User: The binder covers a surface of a WYL domain-containing protein from Carnobacterium divergens, where helices meet a short strand and several loops. It is a 94-residue minibinder.

Target: MQKQTKLGTDFEVEIKEQAKDLFYKENYPSMKLIETDKIIIKGSYQQHEEPFIANYLLRYGETILAIRPPALKKIVENRINELAKYYQNIQ

Starting binder: SVRERLERRLRESDLDDDSRSRMKNFIDYLFTTNFSRKEKIKIARKYKKIKQQKAAELAEEEKKDKKNAKELRKKREANEKMAALIQLLIDELQ

Predicted starting complex, target first:
């Protein structure tokens, strides 16, 4: 029986099967990949770590099927918008 | 590079898995986003302050809860070690 502490916010990210290799490519021991009828990355973030997690998630691209909680999804969307603006100004 | 030296220090540290992963995410964010040197320092100082604040809170709880003092001290020390690693980064960037 595993429980997350209340010191942070739990997150879940559902990914496509083909993205499993991306999770295993680097070792993040505090995150877990759960394989049932869905493939879900579980972890947590503490105050001010939200941008770090959002940045990590960018590697998954279009293989992400769901992001929970909605607050984390919003932060990922904002990061994507910032990246789009950056690309608009490169040569 | 500053990133490689910090990553080596992180690998050699005695941080627990949770703290190590958080530091890795922080380092990845700092060095894969388009931040100037000064922006990196600002972000690092903010994150360091958060770890110092958590350590101070745990120190106060340690004084109040003698039954759990050993576990609280371990958590306090982890936050202090993270803050020290962040300070090394700041020093390298200055």
């Amino acid at each position: 029986m595993q429980k997350q502490t209340k010191l942070g916010t739990d997150f879940e990210v559902e990914i496509k099967e083909q993205a499993k290799d991306l999770f295993y490519k680097e070792n993040y021991p505090s995150m877990k990949l759960i394989e049932t009828d869905k493939i879900i990355i579980k972890g947590s973030y503490q105050q001010h770590e939200e941008p770090f997690i959002a940045n990590y998630l960018l590697r998954y691209g279009e293989t992400i099927l769901a992001i929970r909680p909605p607050a984390l999804k919003k932060i990922v969307e904002n990061r994507i918008n910032e990246l789009a603006k950056y690309y608009q100004n490169i040569q | 590079s500053v990133r490689e030296r910090l990553e080596r220090r992180l690998r050699e540290s005695d941080l627990d898995d949770d703290s190590r992963s958080r530091m890795k995410n922080f380092i990845d964010y700092l060095f894969t986003t388009n931040f100037s040197r000064k922006e990196k320092i600002k972000i690092a100082r903010k994150y360091k302050k958060i770890k110092q604040q958590k350590a101070a809170e745990l120190a106060e709880e340690e004084k109040k809860d003698k039954k759990n003092a050993k576990e609280l001290r371990k958590k306090r020390e982890a936050n202090e070690k993270m803050a020290a690693l962040i300070q090394l980064l700041i020093d390298e960037l200055q």

Model: All structures and effects here are computed, by comparing predicted interfaces, and none is measured. Each variant is built on the running best, initially the starting binder.

User: What's the likely effect of arginine 22 to leucine with tyrosine 47 to leucine?

Model: Likely a large loss in binding. Arg22 in binder helix 2 hydrogen-bonds to target Ser44 and forms a salt bridge with Glu49, while Tyr47 in helix 3 hydrogen-bonds to that same glutamate. Leucine can make none of these bonds, which may be why the variant has no reliably predicted placement.

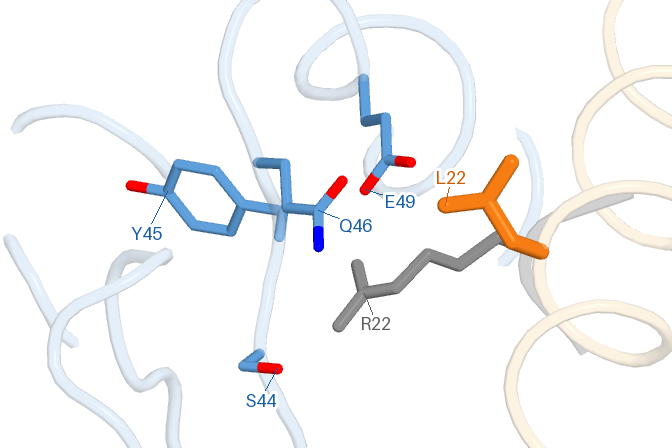
Arginine 22 to leucine, overlaid on the earlier pose near target Ser44, Gln46 and Glu49, with the old side chain gray, the new orange and target residues blue. Throughout, dashed lines are the polar contacts of just the one model drawn; some don't hold up in repeat predictions, and the text doesn't count them.

User: Rank threonine 33 to glutamate plus lysine 46 to histidine against the running best: which binds more strongly?

Model: Neither; their predicted binding looks equivalent. Binder loop residue Thr33 only grazes the target, whereas glutamate forms a salt bridge with target Arg79. However, His46 loses most of the lysine's packing against target His48, so a gain and a loss may cancel.

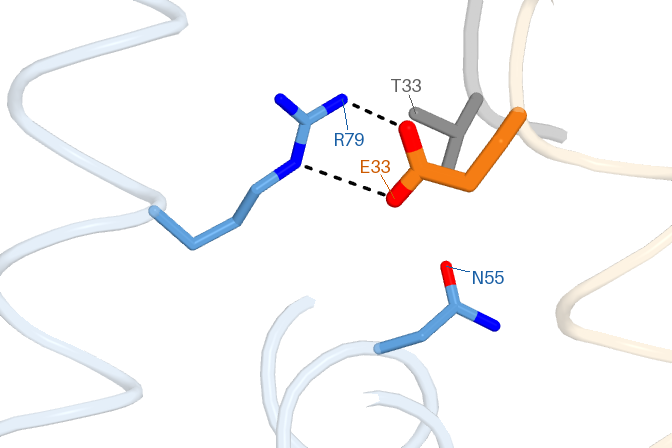
Threonine 33 to glutamate, with target Asn55 and Arg79.

User: Tell me whether tyrosine 47 to glutamate with isoleucine 50 to leucine gains or loses affinity.

Model: It loses a great deal of predicted affinity, and no dependable pose emerges. In helix 3, binder Tyr47 rests against target Glu49 and Phe52, and Ile50 against His48. Glutamate would remove the ring and put negative charge beside target Glu49, a plausible cause, though the leucine may contribute.

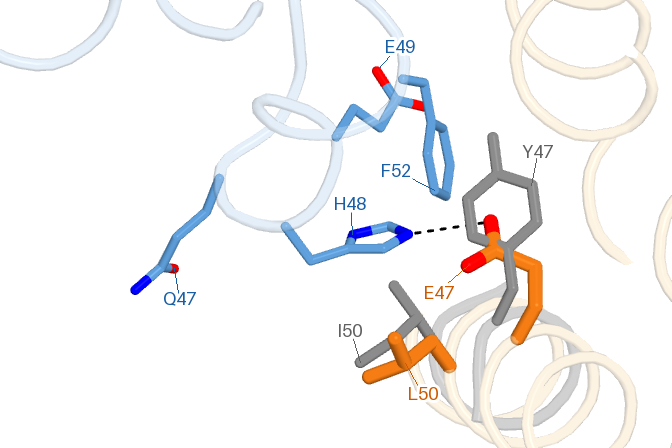
Tyrosine 47 to glutamate and isoleucine 50 to leucine, with target His48, Glu49 and Phe52.

User: Is my colleague right that tyrosine 29 to glutamine with asparagine 34 to glutamine binds more poorly than the running best?

Model: Yes, far more poorly by prediction, with no trustworthy pose. Binder Tyr29 in helix 2 lies against target Pro51, Phe52 and Asn55, while loop residue Asn34 merely brushes target Tyr86. Losing the aromatic face seems the likelier cause.

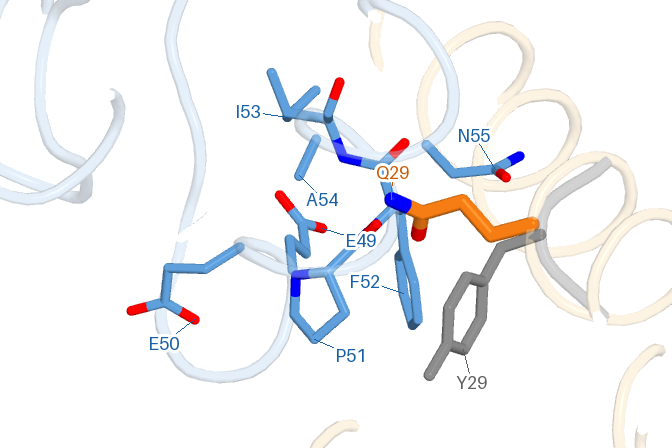
Tyrosine 29 to glutamine, overlaid on the earlier pose near target Pro51, Phe52 and Asn55.

User: Is threonine 33 to asparagine with lysine 54 to leucine worth synthesizing for tighter binding?

Model: Yes, likely worth it: predicted binding improves, making this the running best. Binder Asn33 hydrogen-bonds to target Asn55 and Arg79, which threonine only skims. An amide both donates and accepts hydrogen bonds, so it suits that pair. Position 54 in helix 3 stays peripheral, trading a faint contact with target Leu7 for faint ones with Lys6 and Gln46.

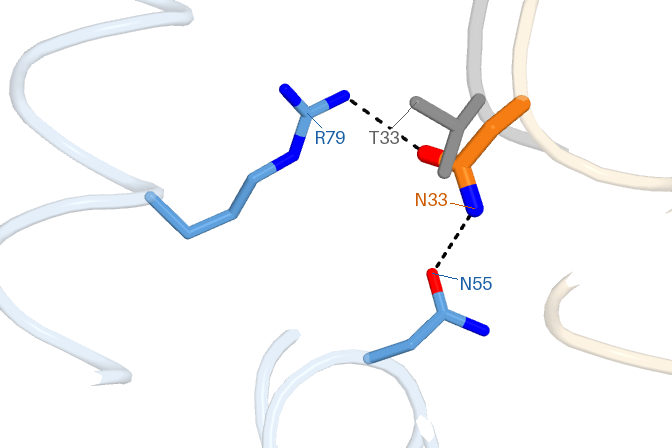
Threonine 33 to asparagine, with target Asn55 and Arg79.

User: What's the likely effect of lysine 24 to arginine with glutamate 57 to tyrosine?

Model: Likely no real change in binding. In helix 2, binder Arg24 keeps the lysine's packing against target Tyr28 but loses its salt bridge with Glu26, suggesting that this bridge is dispensable. Position 57 in helix 3 hardly reaches the target with either side chain.

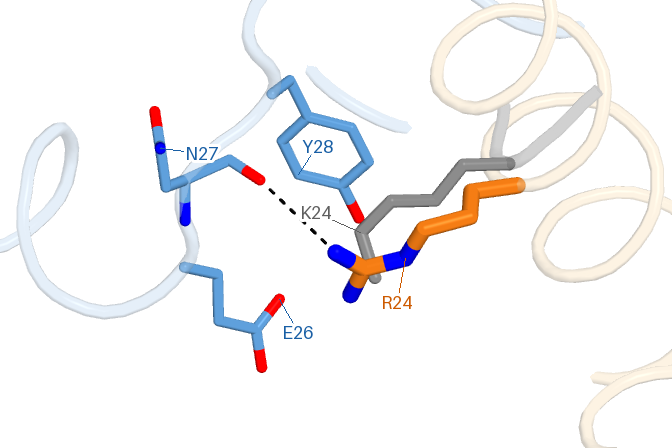
Lysine 24 to arginine, with target Glu26, Asn27 and Tyr28.

User: Which binds more strongly, the running best or lysine 51 to glutamate with glutamate 57 to proline?

Model: The running best, by a wide predicted margin; the variant cannot be placed with confidence. Binder Lys51 hydrogen-bonds to target Gln46 and pairs with Glu49, so reversing its charge would turn attraction into repulsion. Proline could also disrupt helix 3, and either might explain the loss.

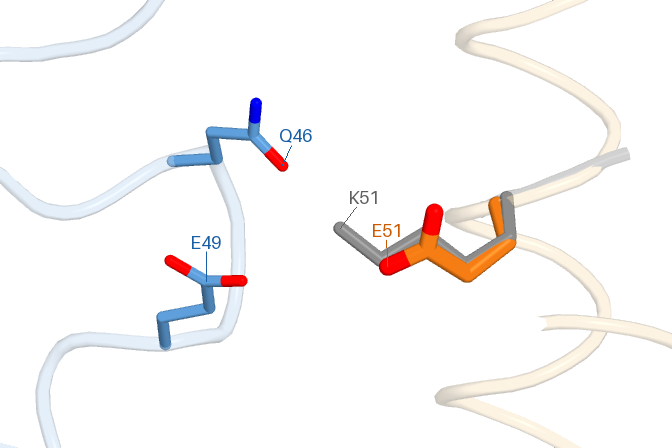
Lysine 51 to glutamate, overlaid on the earlier pose near target Gln46 and Glu49.

User: Does tyrosine 29 to tryptophan with leucine 58 to methionine gain or lose affinity?

Model: It loses affinity heavily in the prediction. Binder Trp29 still meets target Pro51, Phe52 and Asn55, and position 58 in helix 3 has no persistent contact before or after. The contacts don't explain this, though the larger ring may fit less well.

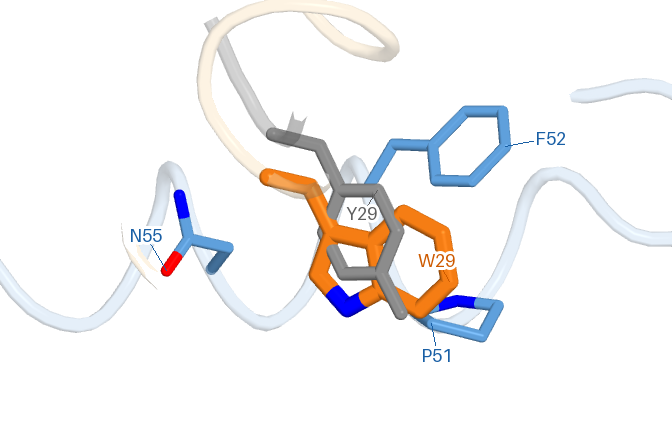
Tyrosine 29 to tryptophan, with target Pro51, Phe52 and Asn55.

User: My colleague thinks phenylalanine 26 to methionine with lysine 46 to glutamate weakens binding. Is that true?

Model: No, predicted binding is comparable. In helix 2, binder Met26 leans on target Phe52 as phenylalanine does, so a flexible nonpolar chain apparently suffices. Glu46 largely gives up the packing against target His48, at no evident net cost.

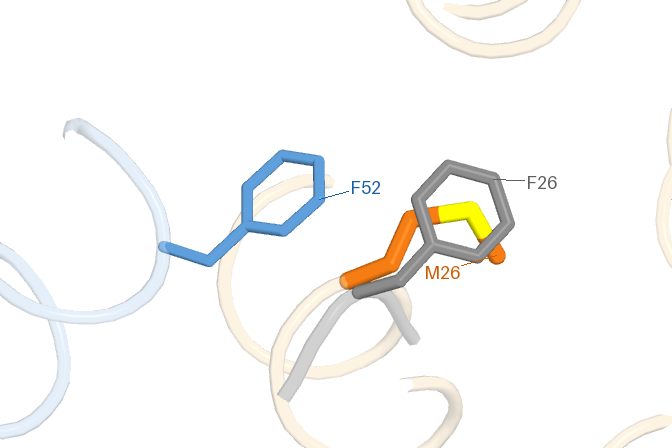
Phenylalanine 26 to methionine, with target Phe52.

User: For tighter binding, should I make arginine 22 to tyrosine with glutamate 61 to asparagine?

Model: No, it is predicted to bind far worse. Binder Tyr22 packs against target Gln46, Glu49 and Phe52 but lacks arginine's bonds to Ser44 and Glu49. The binder shifts, and its Tyr47 also lets go of target Glu49. Asn61 in helix 3 loses only a glancing contact with target Lys3, so the missing arginine is the stronger suspect.

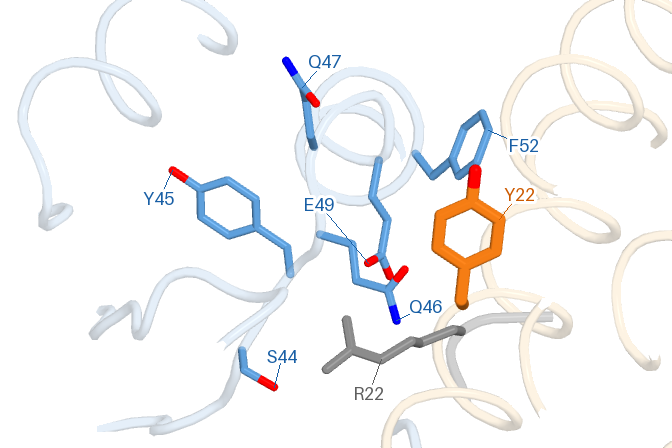
Arginine 22 to tyrosine, with target Ser44, Gln46, Glu49 and Phe52.

User: What should I expect from asparagine 25 to leucine with phenylalanine 26 to methionine?

Model: Likely a gain in binding, and this becomes the running best. Binder Asn25 in helix 2 touches target Tyr28; leucine also reaches Met31 and Tyr56, a hydrophobic patch suited to a nonpolar side chain. Met26 keeps the contact with target Phe52 and appeared in a neutral pair earlier, so leucine probably contributes more, though it isn't tested alone.

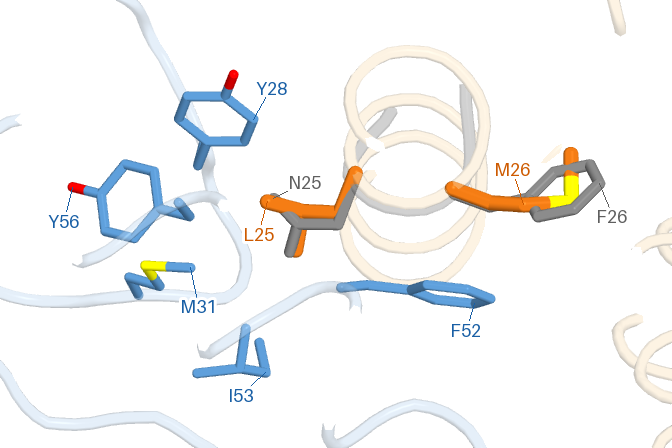
Asparagine 25 to leucine and phenylalanine 26 to methionine, with target Tyr28, Met31, Phe52 and Tyr56.

User: How does lysine 24 to glutamine with asparagine 79 to serine rank against the running best?

Model: They look equivalent in predicted binding. Binder Gln24 still rests on target Tyr28, while dropping the salt bridge to Glu26 and a hydrogen bond to the Asn27 backbone. Positive charge again seems optional. Binder position 79, in helix 4, makes no lasting contact either way.

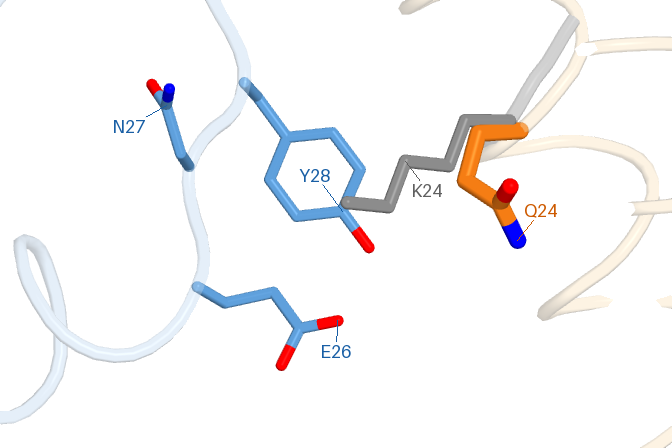
Lysine 24 to glutamine, with target Glu26, Asn27 and Tyr28.

User: Tell me whether arginine 22 to valine with lysine 51 to arginine gains or loses affinity.

Model: It loses predicted affinity. Binder Val22 is too short and nonpolar to replace arginine's bonds to target Ser44 and Glu49, and only grazes the latter. Arg51 preserves the salt bridge to target Glu49 but not the hydrogen bond to Gln46, so both replacements may cost something.

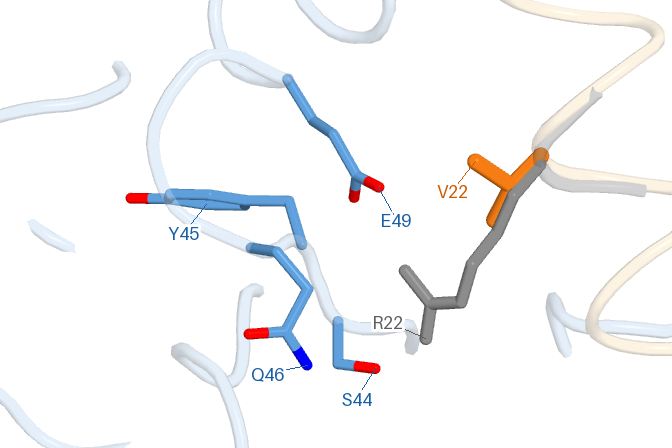
Arginine 22 to valine, with target Ser44, Gln46 and Glu49.

User: Is it true, as my colleague thinks, that lysine 75 to glutamine with asparagine 79 to glutamine binds more poorly?

Model: No, it is predicted to bind more strongly and becomes the running best. Where binder Lys75 only brushes target Leu7, glutamine packs against it and hydrogen-bonds to the Thr5 backbone. The lengthened Gln79 just reaches target Leu7 and Gln46. Together they seem to give helix 4 a foothold on the target's N-terminal loop.

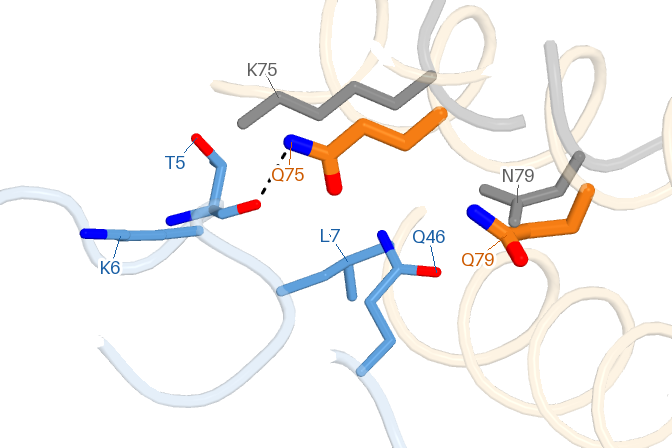
Lysine 75 to glutamine and asparagine 79 to glutamine, with target Thr5, Leu7 and Gln46.

User: Is tyrosine 29 to isoleucine with isoleucine 50 to methionine worth synthesizing?

Model: No, it probably binds much worse. Binder Ile29 keeps target Phe52 and Asn55 and adds Tyr56, but leaves Pro51. Nearby, binder Thr32 loses its hydrogen bond to target Asn55, and binder Leu25 leaves target Met31. Met50 retains the contacts with target Gln47 and His48, so I suspect position 29 needs tyrosine's particular shape.

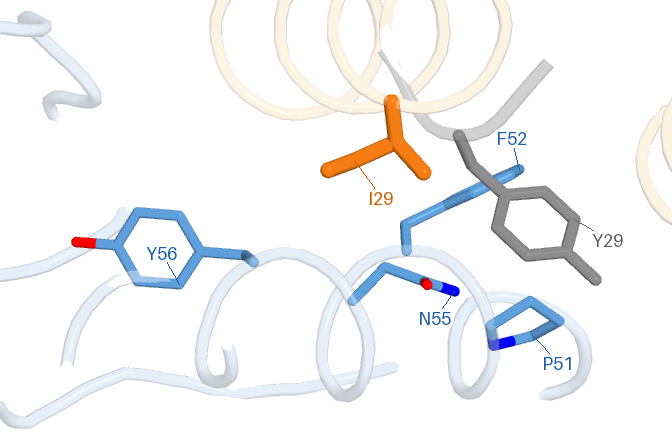
Tyrosine 29 to isoleucine, with target Pro51, Phe52, Asn55 and Tyr56.

User: What's the likely effect of arginine 22 to lysine with lysine 24 to glutamate?

Model: Likely a loss in binding. Binder Lys22 keeps the salt bridge with target Glu49 but not the hydrogen bonds to Ser44, hinting that charge alone cannot replace arginine's branched head. Glu24 also loses the bond to the target's Asn27 backbone and most contact with Tyr28, so the cost may be shared.

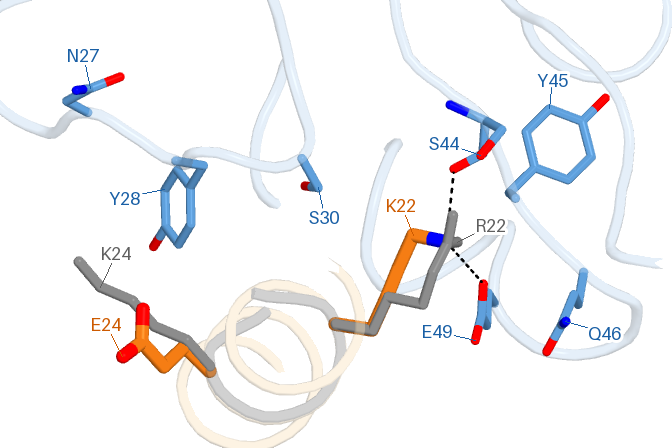
Arginine 22 to lysine and lysine 24 to glutamate, with target Asn27, Tyr28, Ser44 and Glu49.

User: Rank serine 21 to tryptophan with leucine 25 to glutamine against the running best.

Model: The running best is predicted to bind far more strongly. Binder Ser21 in helix 2 hydrogen-bonds to the side chain and backbone of target Ser30; tryptophan forfeits both bonds, despite reaching Met31 and Ile53. Polar Gln25 meanwhile abandons leucine's packing against target Tyr28, Met31 and Tyr56. Either could be responsible.

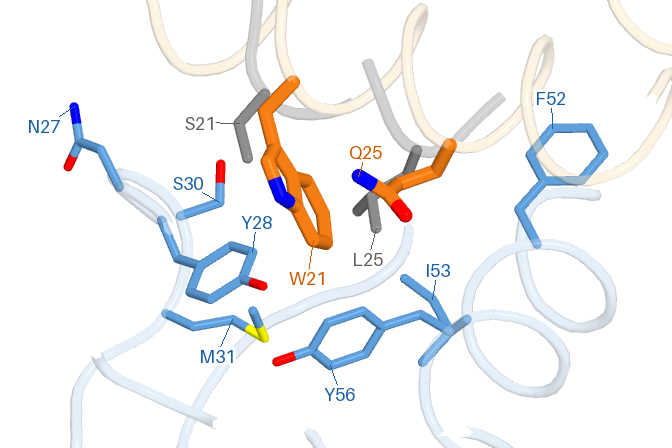
Serine 21 to tryptophan and leucine 25 to glutamine, with target Tyr28, Ser30, Met31 and Tyr56.

User: Which design is best overall?

Model: The one carrying Leu25, Met26, Asn33, Leu54, Gln75 and Gln79. It has a confidently modelled interface and is predicted to bind far better than the starting binder.

Final binder: SVRERLERRLRESDLDDDSRSRMKLMIDYLFTNNFSRKEKIKIARKYKKIKQQLAAELAEEEKKDKKNAKELRKQREAQEKMAALIQLLIDELQ

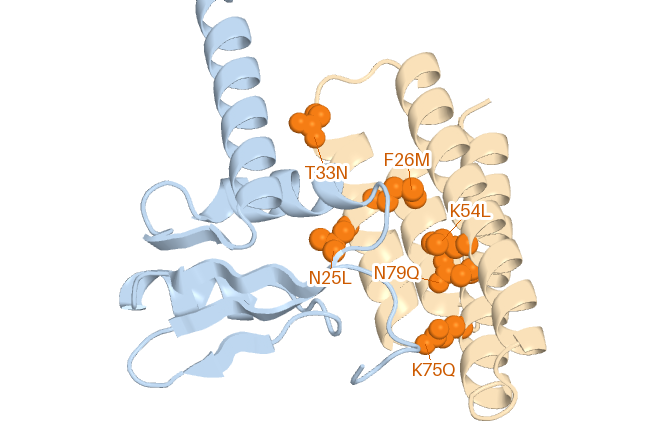
The final complex, with the target pale blue, the binder pale orange and side chains that differ from the start as orange spheres.

User: What does this target want from a binder?

Model: The predictions favor surrounding target Glu49 with binder Arg22, Tyr47 and Lys51, with the arginine also bonding to target Ser44. They favor tyrosine at binder position 29 against target Pro51 and Phe52, phenylalanine or methionine at 26, and leucine at 25 on the patch of target Tyr28, Met31 and Tyr56.

Around that core, they favor neutral hydrogen-bonding side chains: binder Ser21 for target Ser30, Asn33 for target Asn55 and Arg79, and Gln75 for the target's Thr5 backbone. Binder positions 24 and 46 tolerate some variety.

Since replacements come in pairs, individual roles remain inferences. Still, the predictions argue against replacing binder Arg22 or Tyr29, bringing negative charge near target Glu49, putting proline in helix 3, or trading the hydrogen bonds of binder Ser21 for bulk.